Mutations in a minibinder against a nuclear transport factor 2 family protein

The binder covers a surface made mostly of β-strands, with a short loop at one edge, on a nuclear transport factor 2 family protein from Pseudomonas thermotolerans. Two helices of the 63-residue binder lie across its mixture of nonpolar and charged side chains. All structures and outcomes described here come from computational models, and none has been checked by experiment.

Target sequence: MSPMQLISETLKRLGRLHALALEEFGAAFAADYRQCVDGVELDRAGFLRHLEALRAATRYLEVRILAAASEGGQVFTHHLVEVEKTDGHRARVEVLARFQVADGLIRRCDELTRLLAGSAADRDLGSRC

Starting binder: SQKEQYKETIVEQLKELKKMAKNNKEGKELLKIYKEIIKKFIKELGDFFEDFEDDLYDLLKKK

Backbone model:
Amino acid sequence: MSPMQLISETLKRLGRLHALALEEFGAAFAADYRQCVDGVELDRAGFLRHLEALRAATRYLEVRILAAASEGGQVFTHHLVEVEKTDGHRARVEVLARFQVADGLIRRCDELTRLLAGSAADRDLGSRC
Amino acid sequence: SQKEQYKETIVEQLKELKKMAKNNKEGKELLKIYKEIIKKFIKELGDFFEDFEDDLYDLLKKK
Repeated sequence: MSPMQLISETLKRLGRLHALALEEFGAAFAADYRQCVDGVELDRAGFLRHLEALRAATRYLEVRILAAASEGGQVFTHHLVEVEKTDGHRARVEVLARFQVADGLIRRCDELTRLLAGSAADRDLGSRC
Repeated sequence: SQKEQYKETIVEQLKELKKMAKNNKEGKELLKIYKEIIKKFIKELGDFFEDFEDDLYDLLKKK
């Protein structure tokens, strides 16, 4: 699986967060994985806890890849994340992401996010634990 | 700090995407998108980038 295919499939699986087996999903990430979202850094365990928190706070989410480019082990994406929170309100986040892939595993992701719709309380959706 | 890591993320992403864009069609297209969106970041987060804002605009002008 190419780095581009790996990232595309990973983002599609993330869009199915509420049906996702997080232990199995975590196997796509290196043991020393680091994620940085708007300057907030998480290790692999922290990232998985973030996904648990996001799943608990939402009824569903959708991920739509708008554009992507890949060369070597780097993948850049422009994608949208739309969530419906448990109170019925919606948020939409625009993401610029850079993924680094090695040995068939995701080793690092750096994200910059913009809140396109929602409230000020939604600004940390990408990093909330 | 979070602020410093945020600035470093923007710089590194632009630097690496510019390298990719030299010989990669999808990279060239995505670089245009990144530049337009980063301009929106600067406008929306104004005071957050106060000392870094001019450097960001310079980075956005370079090929």

Each variant mutates the best binder so far, called the incumbent, and is compared with it. The starting binder is the first incumbent.

The first variant, E26→K in helix 2, leaves predicted binding about the same. Glutamate and lysine both rest against target A69, which suggests that this contact is indifferent to charge. The mutation is not kept.

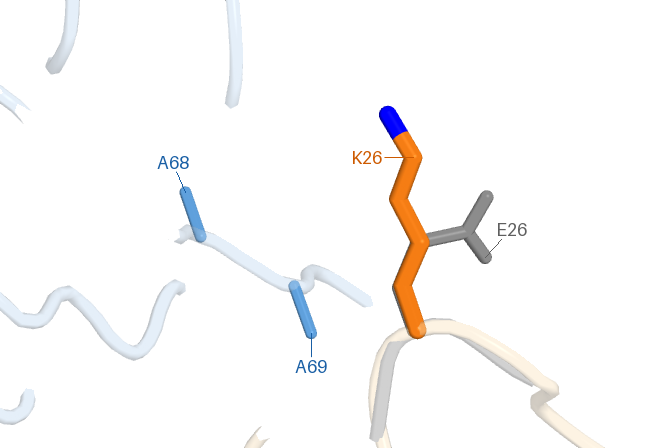
E26→K beside target A68 and A69, with the old side chain in gray, the new one in orange and target residues in blue. Here and below, any dashes link polar atoms that lie close in one sampled model; the discussion ignores those that don't recur across predictions.

I33→L, also in helix 2, makes no appreciable difference to the prediction. Leucine has the size and nonpolar character of isoleucine and meets target H78 just as it does. The incumbent stays.

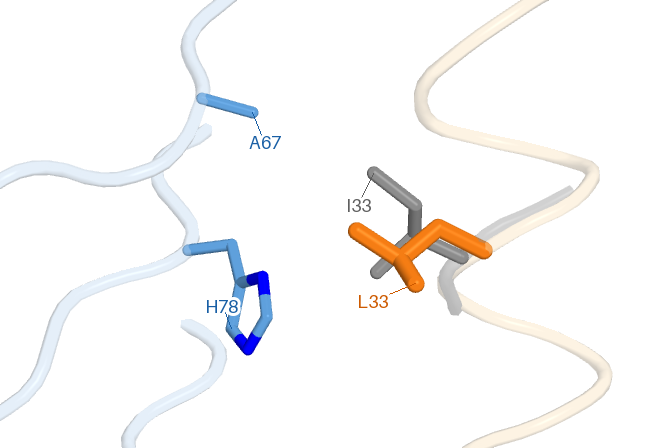
I33→L with target A67 and H78.

Q2→Y, at the start of helix 1, is predicted to improve binding. The glutamine hydrogen-bonds to the backbone of target D38 and touches G39 and V40, whereas the tyrosine keeps only G39, so local contacts do not explain the gain. Further along, binder T9 reaches target D110, and binder Q13 gains a contact with target L112 and a hydrogen bond to the L96 backbone. The helix may be seated better as a whole. This variant becomes the incumbent.

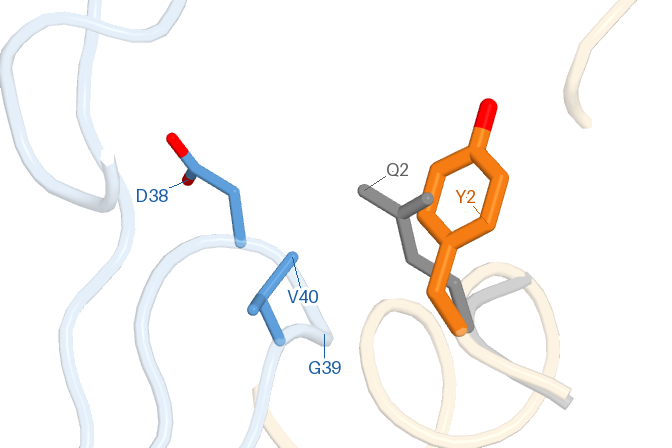
Q2→Y with target D38, G39 and V40.

Y6→R + Q13→F + I38→W comes out far behind in the prediction and is discarded. The new side chains look productive: R6 forms a salt bridge with target D38, F13 spreads over target residues including F76 and R98, and W38 touches target L112 as well as L96. However, phenylalanine cannot make the hydrogen bonds that Q13 forms with the target backbone at L96 and D110, and binder F41 loses target L112. Lost polar pairing or crowding could be responsible, but no single mutation can be blamed.

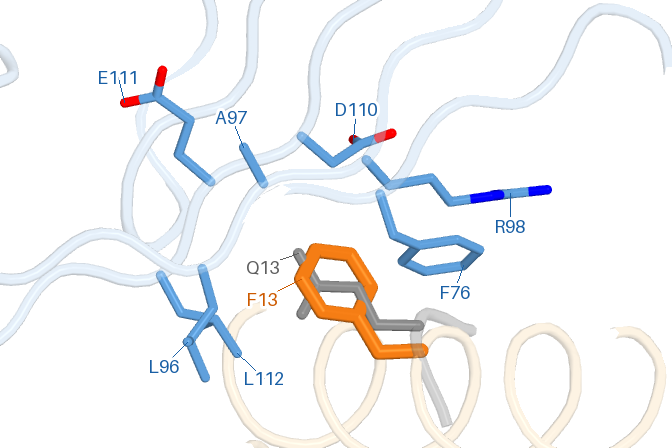
Q13→F with target F76, L96, R98, D110 and L112.

Y2→F + I38→V + E44→D is predicted to impair binding, so the incumbent stands. F2 still lies against target G39, and D44 preserves the salt bridge to target R114, but the shorter V38 only grazes target L96. The contacts that binder T9 and Q13 gained with Q2→Y also disappear. Each mutation trims a side chain, and their separate effects are unresolved.

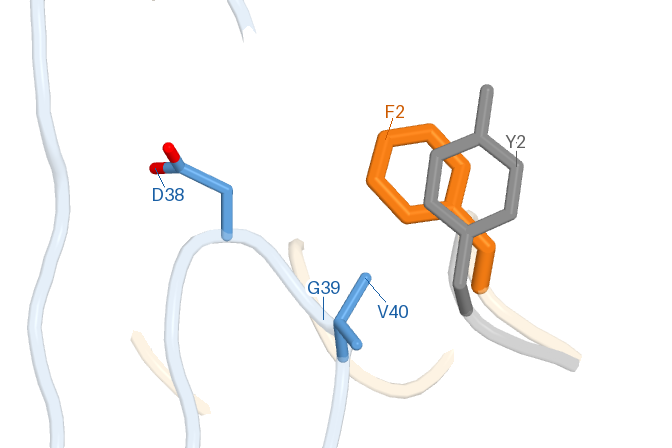
Y2→F with target D38, G39 and V40.

Y34→A, in helix 2, falls behind in the prediction and is dropped. The tyrosine lies against target F76, T77 and L96, and hydrogen-bonds to the backbone of T77 and A97. Alanine retains only the L96 contact. In this incumbent, the ring and its hydroxyl appear to help by combining nonpolar cover with polar pairing.

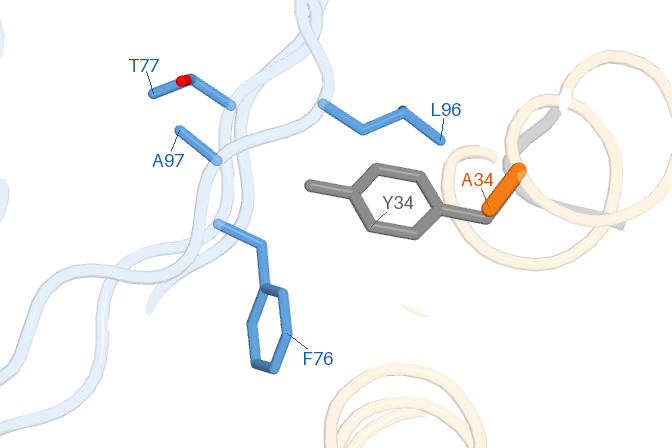
Y34→A with target F76, T77, L96 and A97.

With I37→V, predicted binding is essentially unchanged. The smaller side chain gives up target H78 but still meets E94 and L96, so the extra reach of isoleucine seems dispensable. The incumbent keeps I37.

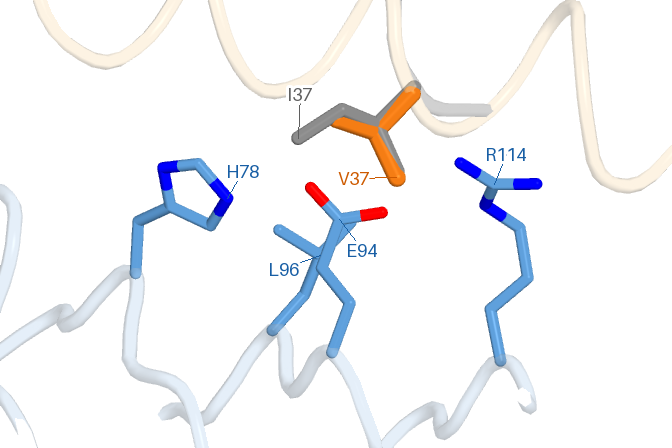
I37→V with target H78, E94, L96 and R114.

F41→D is predicted to impair binding and is rejected. The phenylalanine, late in helix 2, covers target L96, L112, T113 and R114. Aspartate exchanges all of this for a salt bridge to R114. A likely reading is that the ion pair does not repay the cost of putting a charge in place of a nonpolar group near the target's leucines.

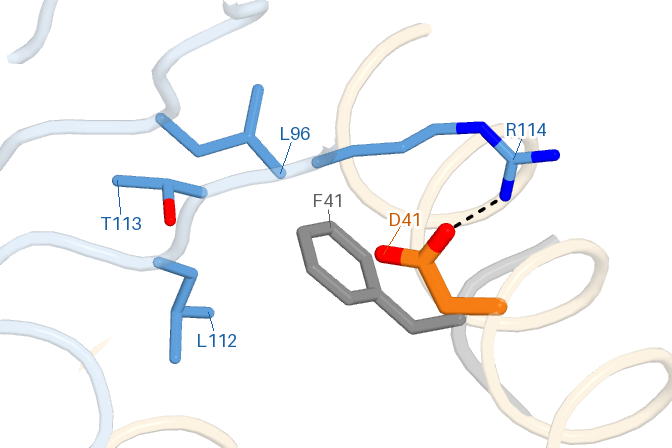
F41→D with target L96, L112, T113 and R114.

I10→T + G27→L + Y34→R ends up far behind in the prediction and is not retained. In the incumbent, I10 touches target L112, G27 just brushes target A69, and Y34 bonds to the target backbone. The model cannot place the variant reliably, so there are no new contacts to interpret and the cause remains open.

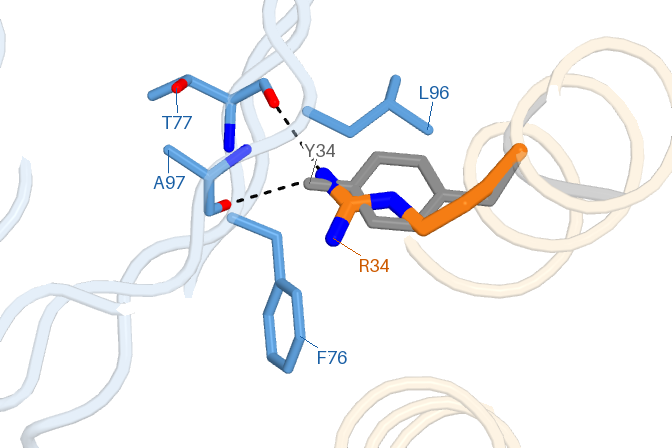
Y34→R with target F76, T77, L96 and A97.

M20→S, late in helix 1, is predicted to impair binding severely. The long, flexible methionine spans target A69, S70, E71, Q74 and F76, while serine reaches only E71. Binder T9, Q13 and L30 lose contacts too. As this is a lone mutation, it points to M20 as an anchor whose role a small polar residue cannot fill. The methionine stays.

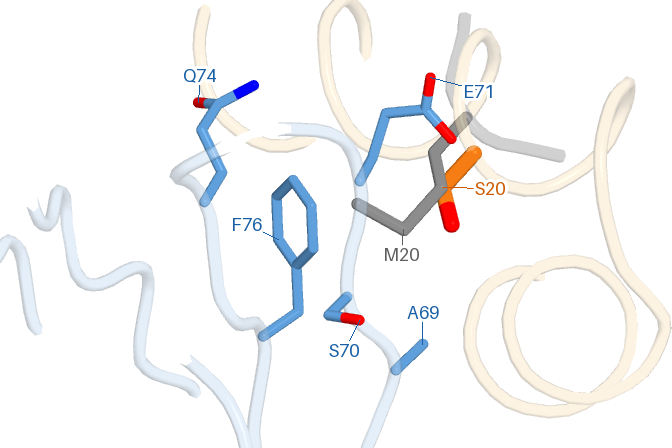
M20→S with target A69, S70, E71, Q74 and F76.

Y2→R + Q5→R + F41→I comes out ahead in the prediction and becomes the incumbent. R2 keeps target G39 and restores the hydrogen bond to the D38 backbone. Where Q5 touches only G39, R5 also extends to target C36 and E41 and hydrogen-bonds to the G39 backbone. Long hydrogen-bond donors plausibly suit the exposed carbonyls of this loop. I41 touches only target R114, but binder I37 now reaches R114 and binder I38 reaches target L112, perhaps compensating for the missing ring. The credit belongs to the set as a whole.

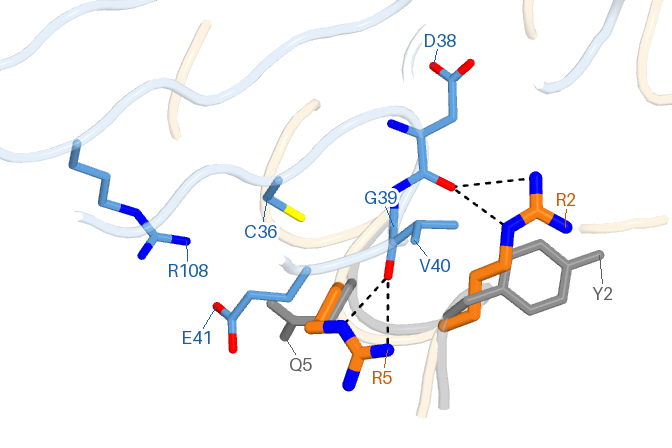
Q5→R and Y2→R with target C36, D38, G39, V40 and E41.

K19→E + Y34→A + G46→A draws level with the incumbent in the prediction and is not adopted. Binder positions 19 and 46 have no persistent target contact before or after. A34 again keeps only target L96, while binder Q13 gains target F76 and R98, and binder E16 gains F76. These shifts, the accompanying mutations or the new incumbent may offset the earlier cost of Y34→A. The value of the tyrosine thus seems to depend on context.

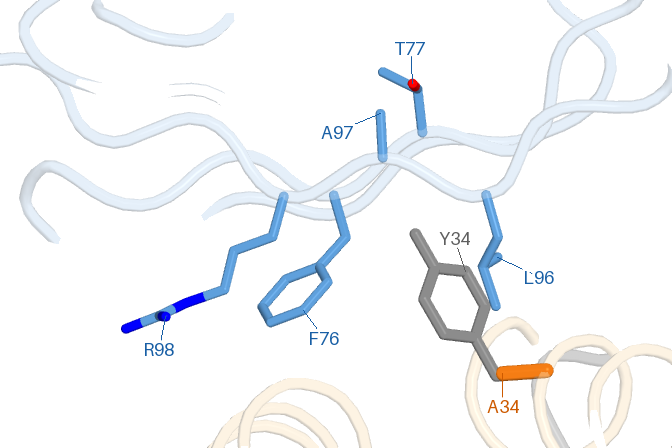
Y34→A with target F76, T77, L96, A97 and R98.

I37→T has little effect on predicted binding. Threonine loses target H78 and E94 but holds L96 and R114. Together with the valine result, this suggests that a smaller β-branched residue suffices here, even a polar one. The incumbent is unchanged.

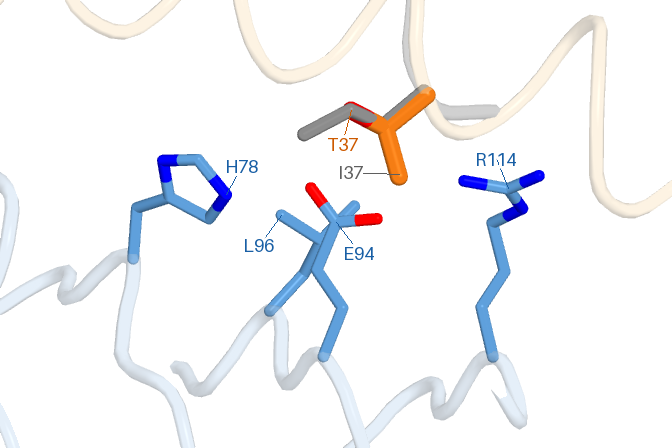
I37→T with target H78, E94, L96 and R114.

E26→K, now applied to the current incumbent, is again neutral in the prediction and is left out. Either side chain touches target A69, which offers no charged partner.

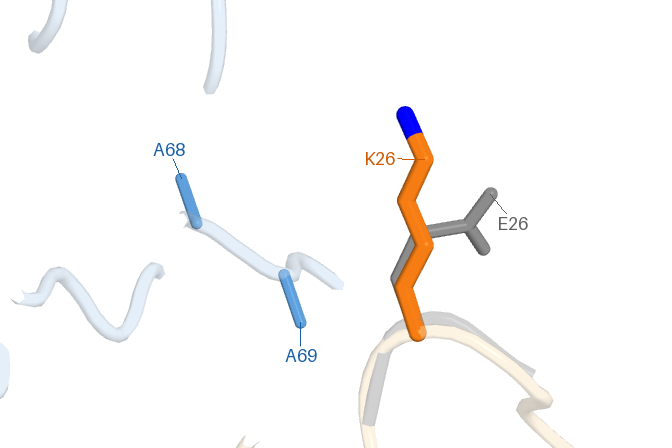
E26→K with target A68 and A69.

N24→D + Y34→E + K40→H comes out behind in the prediction and is set aside. N24, in the loop between the helices, hydrogen-bonds to the backbone of target S70, whereas D24 makes only glancing contact with A69. E34 loses the tyrosine's hydrogen bonds and brings a charge to the fringe of target L96 and L112. H40 stays against target R114 and removes the like-charge pairing that lysine has with it. Any benefit from that is apparently outweighed by the other changes.

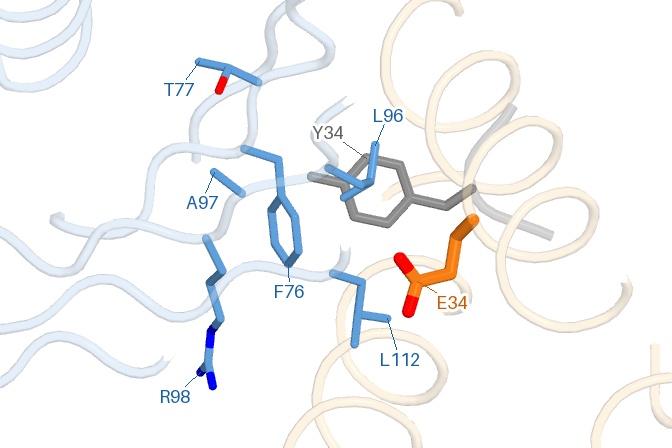
Y34→E with target F76, T77, L96, A97 and L112.

L17→F + Y34→W + I38→L is predicted to impair binding and is not carried forward. F17 meets target F76 as leucine does. W34 covers much the same patch as tyrosine but lacks its backbone hydrogen bonds, and L38 keeps target L96 while losing L112. Binder E26 and L30 also part from target A69, and binder I33 from H78. The larger rings may displace helix 2, although the mutations are not tested separately.

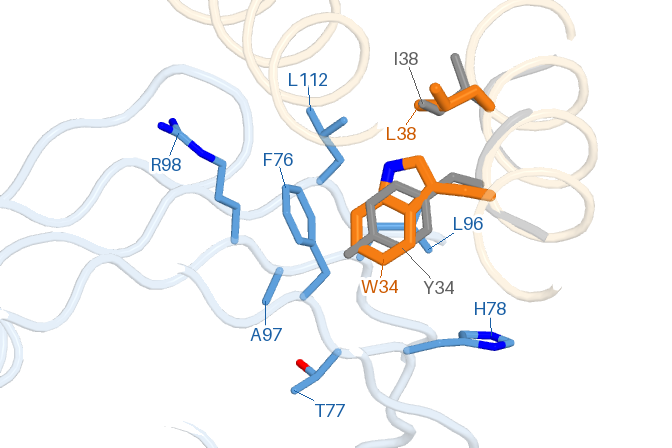
Y34→W and I38→L with target F76, T77, L96, A97 and L112.

The best design overall carries Q2→R + Q5→R + F41→I, with position 2 reached by way of tyrosine. It is predicted to bind better than the starting binder, and its interface is modelled with confidence.

Final binder: SRKERYKETIVEQLKELKKMAKNNKEGKELLKIYKEIIKKIIKELGDFFEDFEDDLYDLLKKK

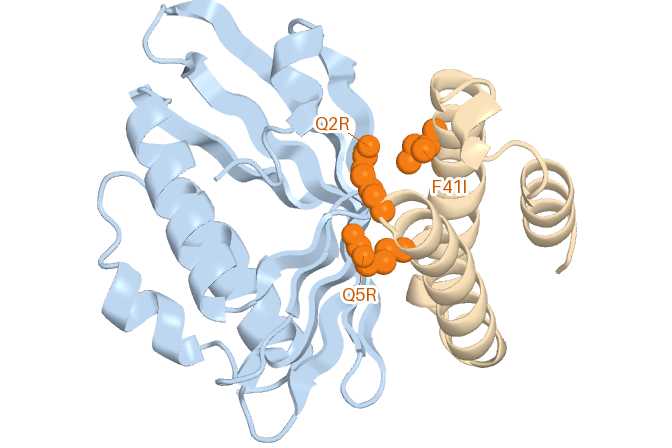
The final complex, with the target in pale blue, the binder in pale orange and side chains that differ from the start as orange spheres.

Against this target, the predictions favor a long, largely nonpolar side chain at binder position 20, where methionine spans the surface from target A69 to F76. They favor tyrosine at 34, which reaches the backbone of target T77 and A97, although alanine is tolerated in one combination. Position 41 does best with a nonpolar residue beside target R114, and a ring is not required. Evidence from combined mutations supports arginines at binder positions 2 and 5 for the target loop at D38 and G39, glutamine at 13 and asparagine at 24 for backbone hydrogen bonds, and isoleucine at 38 over target L96 and L112. Binder positions 26, 33 and 37 accept the substitutions tried. The predictions argue against serine at 20 and aspartate at 41 and, less directly, against a charge at 34 or several bulkier rings at once in the middle of the interface.